The target is an EfeO-type cupredoxin-like domain-containing protein from Thermoleophilaceae bacterium.

Target sequence: MPLQITGVITDRSVTISPDGFGAGPVVITIANETKDSHTLTLEGPRVSERVGPINPADTAAIQKTLPEGEYTVTTATANDEGDIDPGKIKVGPERESGSGELLLP

Starting nanobody, numbered sequentially along the chain: QVQLAESGGGLVQPGGSLRLSCSASGGTDDILLSGWYRQAPGKQRELVASIFIRRRDITNYADSVKGRFTISRDNVEKRVYLEMNNLKPEDTAVYYCNAITRDGQYWGQGTQVTVSS

Here is the predicted structure of the unmutated complex.
């Protein structure tokens, strides 16, 4: 089962929640709360996934299996104005699918 | 600056219902996304449900709670609710309210939900 993750692009930052979880399949739903269209890039170990452009007030989703590692979520616009802080995600050891209790880092 | 407070937790029997409430104060007009998370002992905090404030008809749910839990918002009272039905022992956790604003994200202190006979 994919883990559900949400995110928001503002004129200051990309915020991802939760930003720490175990390795495995995820769906990241991201809303663009700015006045510009944004293309988002998720980058990390063996992963480079681009989505967009996401129009103002719209959402998009990234569906991907994430191995353990550190990831960044960056955004770009046609105007390329203002620094928008990237989102950071820490992905720990693989999520267990059987015994009920999972302890993550 | 936003301050969040949860209420409505408690002890219920399997099959029971609870309604969690999250009150927000401070710069509440800046809230873009609200949600409920839970953390059971020994587990990572996980998303239960979320709602985009400006787009109320966009909600997300963890697969394990779909059909049983409903997130909603009262725009007049500036509250976010989690209606929990048909509760199961695996729903036992501390439930946290979360809000994302333009400046970052904020958390409440949590409310305990225990589902046990």
């Amino acid at each position: 089962m994919p883990l559900q993750i949400t995110g928001v692009i503002t004129d200051r930052s990309v915020t991802i929640s939760p930003d720490g979880f175990g390795a495995g399949p995820v769906v990241i739903t991201i809303a663009n709360e700015t006045k510009d269209s944004h293309t988002l890039t998720l980058e990390g170990p063996r992963v480079s996934e681009r989505v967009g452009p996401i129009n103002p007030a719209d959402t998009a989703a990234i569906q991907k299996t994430l191995p353990e590692g550190e990831y960044t979520v960056t955004t770009a616009t046609a105007n390329d104005e203002g620094d928008i802080d990237p989102g950071k995600i820490k992905v720990g050891p693989e999520r267990e699918s059987g015994s009920g209790e999972l302890l993550l880092p | 600056q936003v301050q969040l407070a949860e209420s409505g937790g408690g002890l219920v029997q399997p099959g029971g219902s609870l309604r969690l409430s999250c009150s927000a104060s401070g710069g509440t007009d800046d809230i873009l996304l609200s949600g409920w998370y839970r953390q059971a002992p020994g587990k990572q905090r996980e998303l239960v449900a979320s709602i985009f404030i400006r787009r109320r008809d966009i909600t997300n749910y963890a697969d394990s709670v779909k059909g049983r839990f409903t997130i909603s918002r009262d725009n007049v009272e500036k509250r976010v609710y989690l209606e929990m039905n048909n509760l199961k022992p695996e729903d036992t956790a501390v439930y946290y309210c979360n809000a994302i604003t333009r400046d970052g994200q904020y958390w409440g202190q949590g409310t305990q939900v225990t589902v046990s006979s």

Nothing here has been tested in the lab: all structures and effects on binding are computed predictions.

## Mutant 1: F52Y

The starting nanobody is the first template, and its Phe52, in CDR2, rests against target Thr29 and Ala31. What does adding a hydroxyl do?

Prediction: The replacement is harmless and is not kept. Tyr52 hydrogen-bonds to the backbone of target Gly7 and Thr29, but binder Arg55 loses its bond to the target backbone, perhaps cancelling the gain.

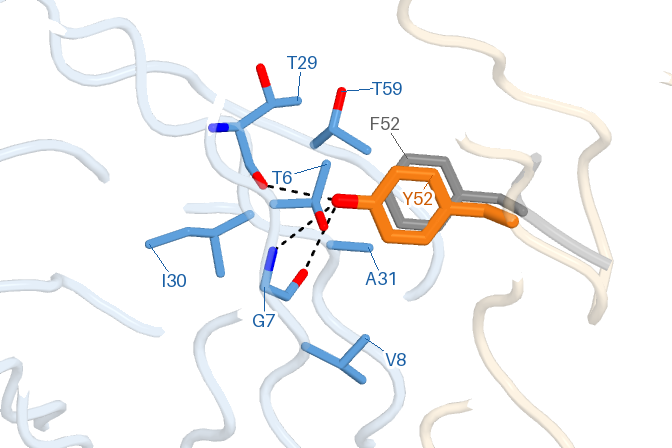
F52Y near target Gly7, Thr29 and Ala31, with the old side chain gray, the new one orange and the target's residues blue. Each close-up shows one of several predicted models, with close polar atoms joined by dashes; the text follows the consensus of the predictions, so the two can differ.

## Mutant 2: I100T

Ile100, in CDR3, sits against target Val8 and Thr15. Can the smaller, polar threonine stand in?

Prediction: The mutant scores below the template and cannot be placed reliably. Those target side chains probably favor a fuller nonpolar partner.

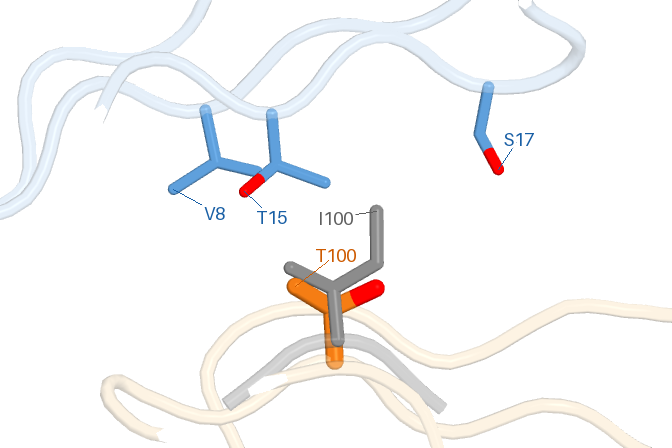
I100T with target Val8, Thr15 and Ser17.

## Mutant 3: R55F

Arg55, in CDR2, leans on target Ala57 and hydrogen-bonds to its backbone. What happens with phenylalanine?

Prediction: Modelled affinity is about unchanged, and the template stays. The ring lies against target Glu33 and Ala57, so packing may compensate for the missing bond.

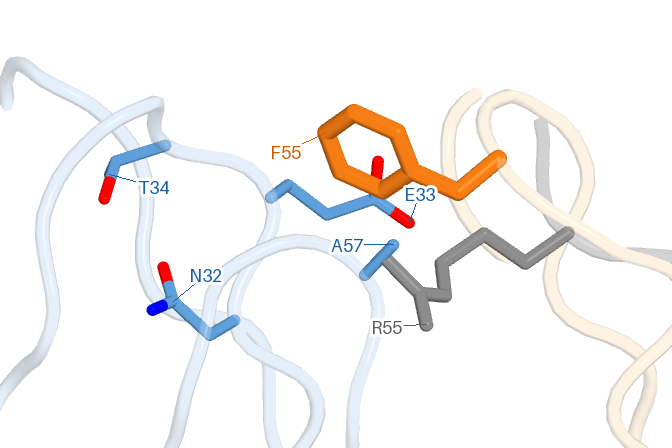
R55F near target Glu33 and Ala57, with the old binder laid onto the new pose.

## Mutant 4: R55M, N98P, I100F

On the target, Arg55 holds Ala57, CDR3's Asn98 grazes Ser17, and Ile100 covers Val8 and Thr15. How do three nonpolar replacements fare?

Prediction: The modelled interface deteriorates sharply, leaving no dependable pose. Proline may distort the backbone or phenylalanine may crowd its site, but the effects cannot be separated.

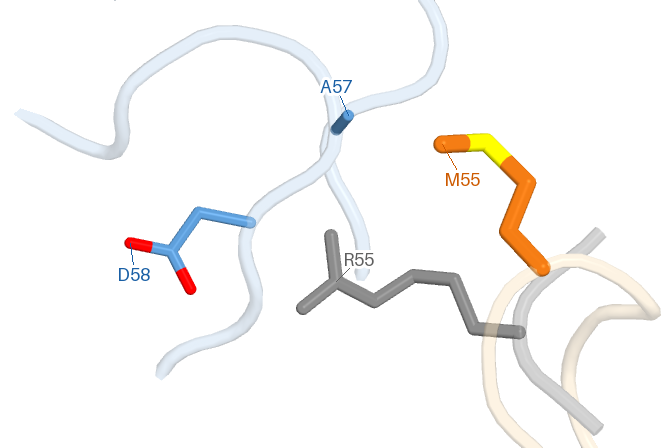
R55M near target Ala57 and Asp58, with the mutant laid onto the template's pose.

## Mutant 5: F52I, R54Y, R102K

Phe52 touches target Thr29 and Ala31. Arg54 in CDR2 forms a salt bridge with target Glu33, while Arg102 in CDR3 pairs with target Asp11 and rests on Thr10. Can all three change?

Prediction: The combination is expected to hurt badly, and its placement is uncertain. Losing the charge opposite Glu33 is one possible cause.

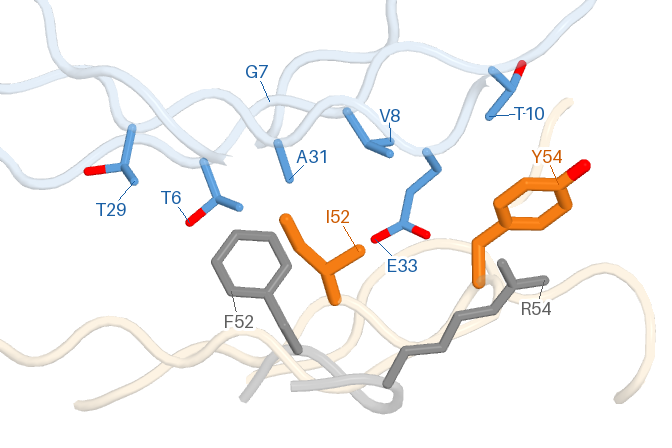
F52I and R54Y with target Thr29, Ala31 and Glu33.

## Mutant 6: N98V

Asn98 only brushes target Ser17. Does valine make a difference?

Prediction: Computed affinity decreases, and no clear pose emerges. So faint an original contact does not explain the loss.

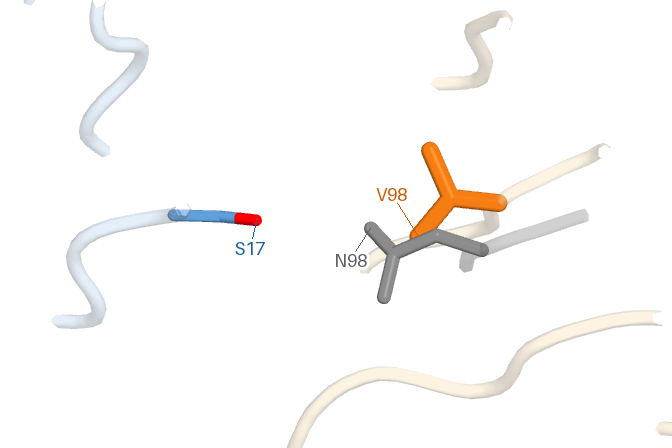
N98V beside target Ser17.

## Mutant 7: L33M

Leu33, in CDR1, meets target Val8. What comes of the longer, more flexible methionine?

Prediction: The mutant scores level with the template, which stays. Met33 and binder Phe52 both reach target Thr6, but binder Leu32 leaves Val8 and Arg55 loses its backbone bond, apparently an even trade.

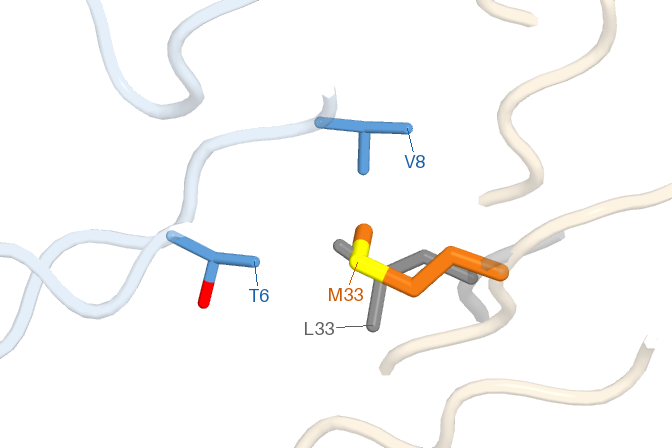
L33M with target Thr6 and Val8.

## Mutant 8: I100D

Ile100 lies over target Val8 and Thr15. Is there room for a negative charge?

Prediction: Aspartate is very harmful in the model, which finds no convincing pose. Burying a carboxylate against these uncharged residues would likely cost it water with little in return.

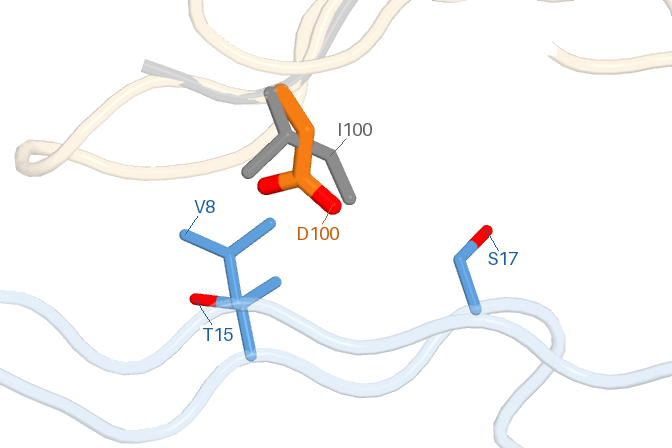
I100D near target Val8 and Thr15, with the mutant laid onto the template's pose.

## Mutant 9: S50L

Ser50, in CDR2, makes glancing contact with target Thr6. What does a bulkier leucine do?

Prediction: It is expected to hurt, and the binding geometry becomes unclear. The space may suit only a small side chain.

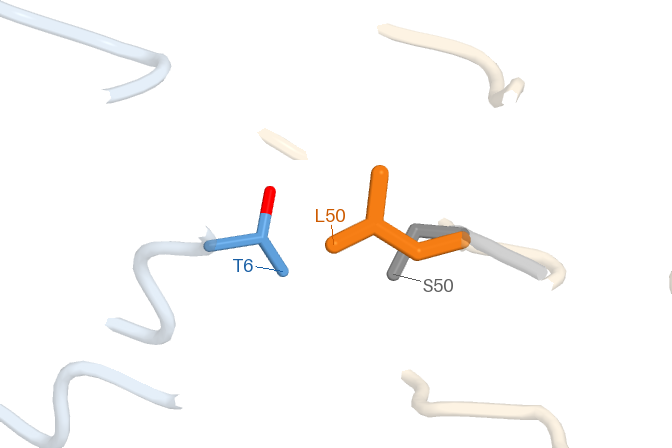
S50L near target Thr6, with the mutant laid onto the template's pose.

## Mutant 10: F52G, I58K, D103E

Phe52 rests on target Thr29 and Ala31, CDR2's Ile58 skims target Thr59, and CDR3's Asp103 pairs with target Arg12. What follows from replacing them together?

Prediction: Modelled affinity holds roughly steady, and the template is retained. The nanobody binds differently, however: Gly52 hardly reaches target Ala57, Lys58 lies against target Lys35 and Pro56, and Glu103 makes a backbone hydrogen bond to target Ser17. This says little about whether the original pose needs the ring.

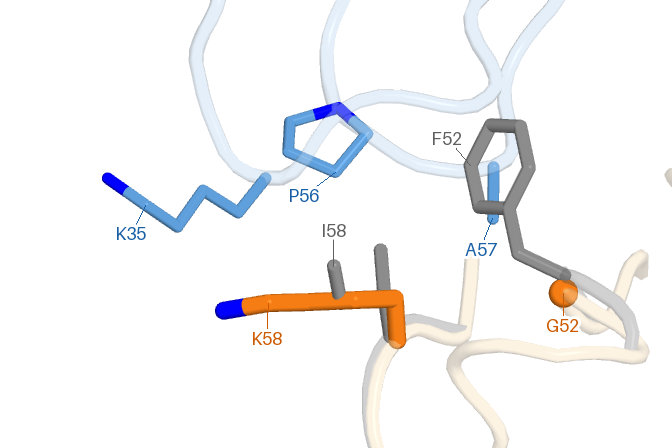
F52G and I58K with target Lys35, Pro56 and Ala57, the old binder laid onto the new pose.

## Mutant 11: N98S, T101G, Q105S

In CDR3, Asn98 and Thr101 lightly touch target Ser17 and Thr10, respectively. Gln105 rests on target Thr15 and hydrogen-bonds to Ser17. What if all three shrink?

Prediction: The mutant scores below the template, without a settled pose. Serine may be too short to replace Gln105, though the other replacements could also contribute.

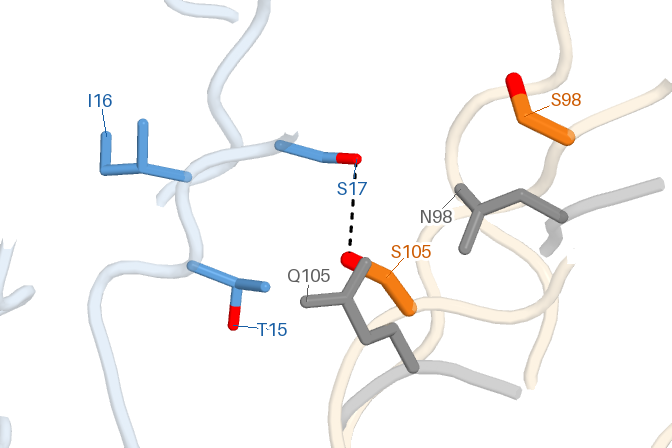
Q105S and N98S with target Thr15, Ile16 and Ser17.

## Mutant 12: L32V, I100V, Q105E

On the target, CDR1's Leu32 contacts Val8 and Glu33, Ile100 covers Val8 and Thr15, and Gln105 engages Thr15 and Ser17. How do two valines and a glutamate compare?

Prediction: Computed affinity falls, and the pose is unreliable. Thinner packing around Val8 or the added charge could be responsible.

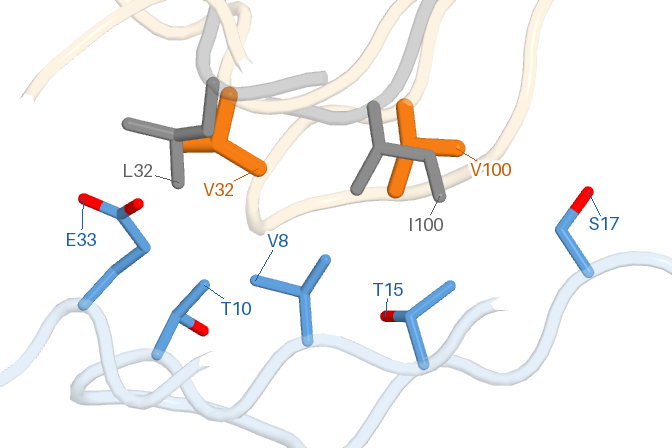
L32V and I100V with target Val8, Thr15 and Glu33.

## Mutant 13: F52Y, I53W, R56P

Phe52 contacts target Thr29 and Ala31, while its CDR2 neighbors Ile53 and Arg56 have no lasting hold on the target. What does changing this trio do?

Prediction: The modelled interface improves, and this mutant becomes the template. Tyr52 bonds to the backbone of target Gly7 and Thr29. Binder Leu33 gains target Gly7 and framework Asn60 gains target Thr6, while Arg55 loosens from Ala57. Trp53 and Pro56 make no consistent contact, but F52Y alone was neutral, so one or both may help by shaping the loop.

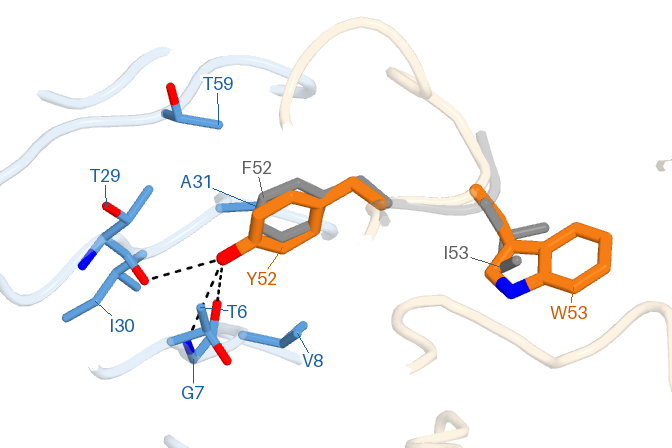
F52Y and I53W with target Gly7, Thr29 and Ala31.

## Mutant 14: I100E

In this template, Ile100 rests on target Thr15. Does glutamate, with more reach than aspartate, suit the site?

Prediction: The mutant scores far below the template and has no trustworthy pose. As with aspartate, negative charge seems poorly matched to this patch.

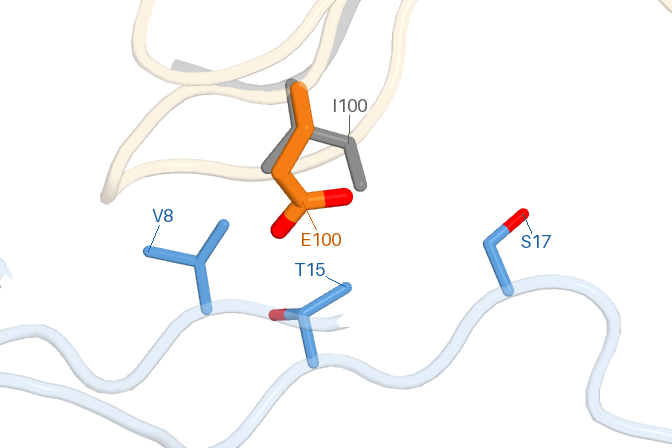
I100E near target Val8 and Thr15, with the mutant laid onto the template's pose.

## Mutant 15: R55G

Arg55 now only grazes target Ala57 and Asp58. What happens without its side chain?

Prediction: Modelled affinity drops steeply, and the placement is doubtful. Those light contacts hardly explain it. Since phenylalanine was tolerated in the earlier template, glycine may remove needed bulk or make CDR2 too flexible.

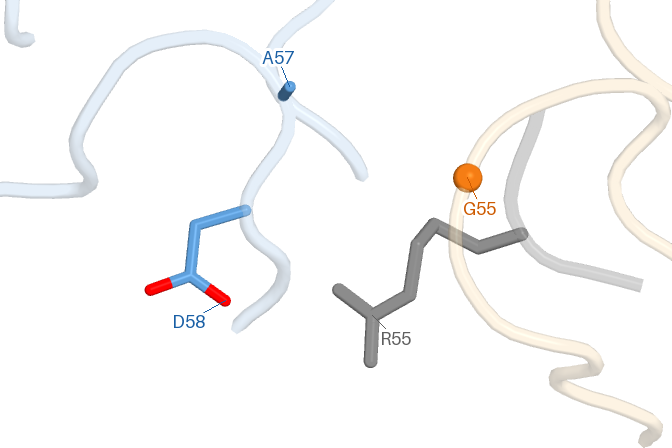
R55G near target Ala57 and Asp58, with the mutant laid onto the template's pose.

## Mutant 16: L33F

Leu33 now lies along target Thr6, Gly7 and Val8. How does phenylalanine fit?

Prediction: The replacement is computed to be harmful. Phe33 keeps Thr6 and Val8 but misses Gly7, and binder Asn60 leaves Thr6, although Gln105 gains packing on target Thr15. The ring seems to add bulk without reaching new partners.

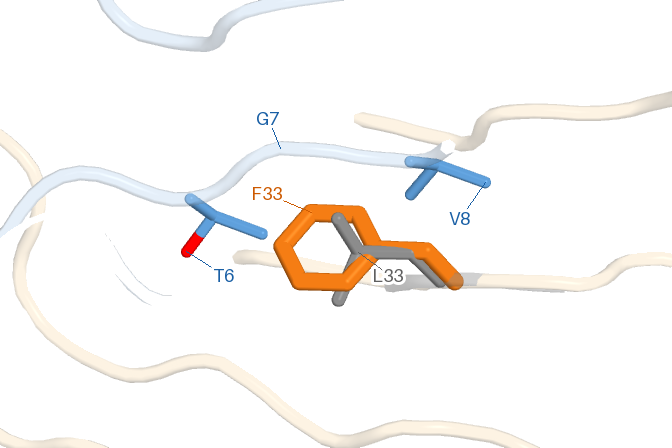
L33F with target Thr6, Gly7 and Val8.

## Mutant 17: L33W

What about tryptophan in place of Leu33, against the same target Thr6, Gly7 and Val8?

Prediction: Modelled affinity increases greatly, making this the new template. Trp33 spans target Thr6, Val8, Thr29 and Ala31 and hydrogen-bonds to the Gly7 backbone. Its breadth and ring NH, which methionine and phenylalanine lack, probably explain the gain.

Binder Tyr52 gives up its backbone bonds to pack against and hydrogen-bond with target Glu33. Binder Ser50 bonds to target Thr6, which Asn60 no longer packs against.

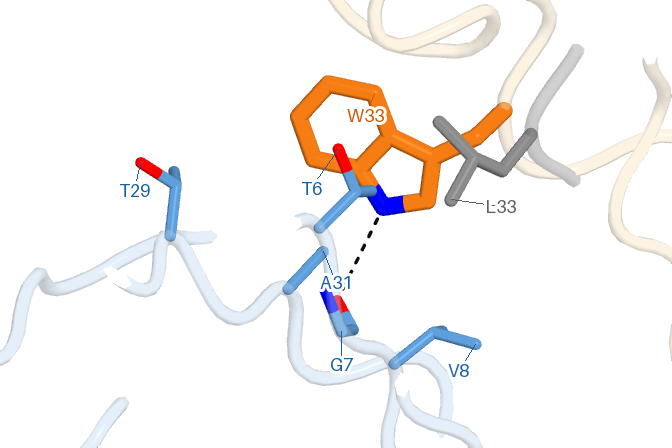
L33W with target Thr6, Gly7, Val8, Thr29 and Ala31.

## Mutant 18: Y52F

Tyr52 rests on target Ala31, Glu33 and Thr59 and hydrogen-bonds to Glu33. What does returning to phenylalanine do?

Prediction: The mutant scores far below the template. Phe52 keeps the packing but cannot make the hydrogen bond. The hydroxyl that was neutral in the starting design now appears important, probably because it pairs with Glu33 once Trp33 is present.

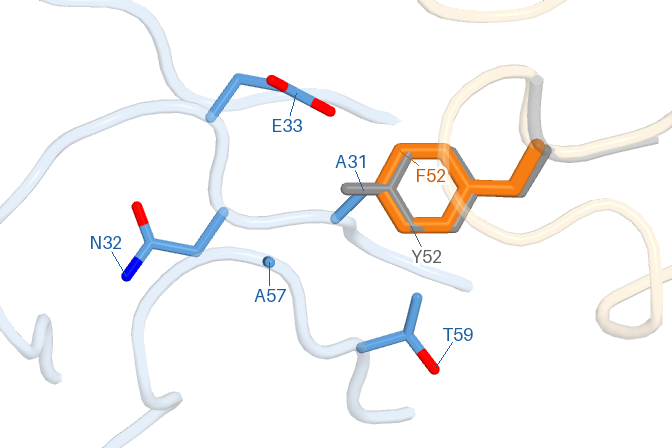
Y52F with target Ala31, Glu33 and Thr59.

## What the predictions favor

The best design is mutant 17, carrying L33W, F52Y, I53W and R56P. It scores far above the start, and its modelled interface is confident.

Final sequence: QVQLAESGGGLVQPGGSLRLSCSASGGTDDILWSGWYRQAPGKQRELVASIYWRRPDITNYADSVKGRFTISRDNVEKRVYLEMNNLKPEDTAVYYCNAITRDGQYWGQGTQVTVSS

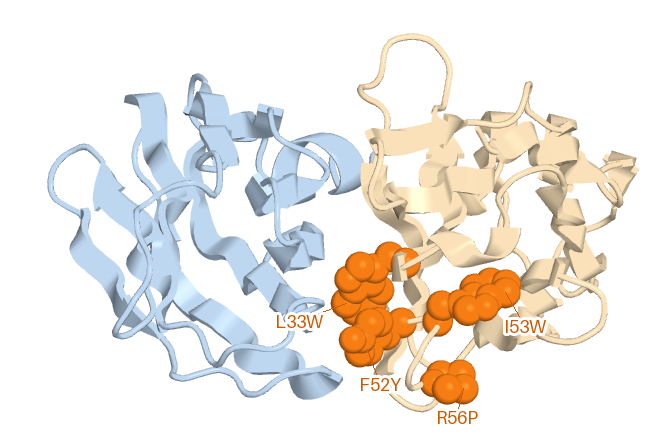
The final complex, with the target pale blue, the binder pale orange and side chains that differ from the start as orange spheres.

The predictions favor covering the target's strands at Thr6, Val8, Thr29 and Ala31 with tryptophan at binder position 33, which also bonds to the Gly7 backbone. Alongside it, position 52 needs tyrosine's hydroxyl for target Glu33, which also forms salt bridges with binder Arg54 and Arg102.

Position 100 does best with nonpolar isoleucine, finally resting on target Thr6, Thr15 and Ser17. Position 50 suits a small, polar serine, and position 55 a substantial side chain near target Ala57 and Asp58. Binder Leu32 against target Val8, and Tyr37 and Gln105 bonding to target Ser17, support the interface, though none was tested alone.

The replacements to avoid, by these predictions, are acids or threonine at binder position 100, glycine at 55, leucine at 50, valine at 98, phenylalanine at 33 and, once Trp33 is in place, phenylalanine at 52.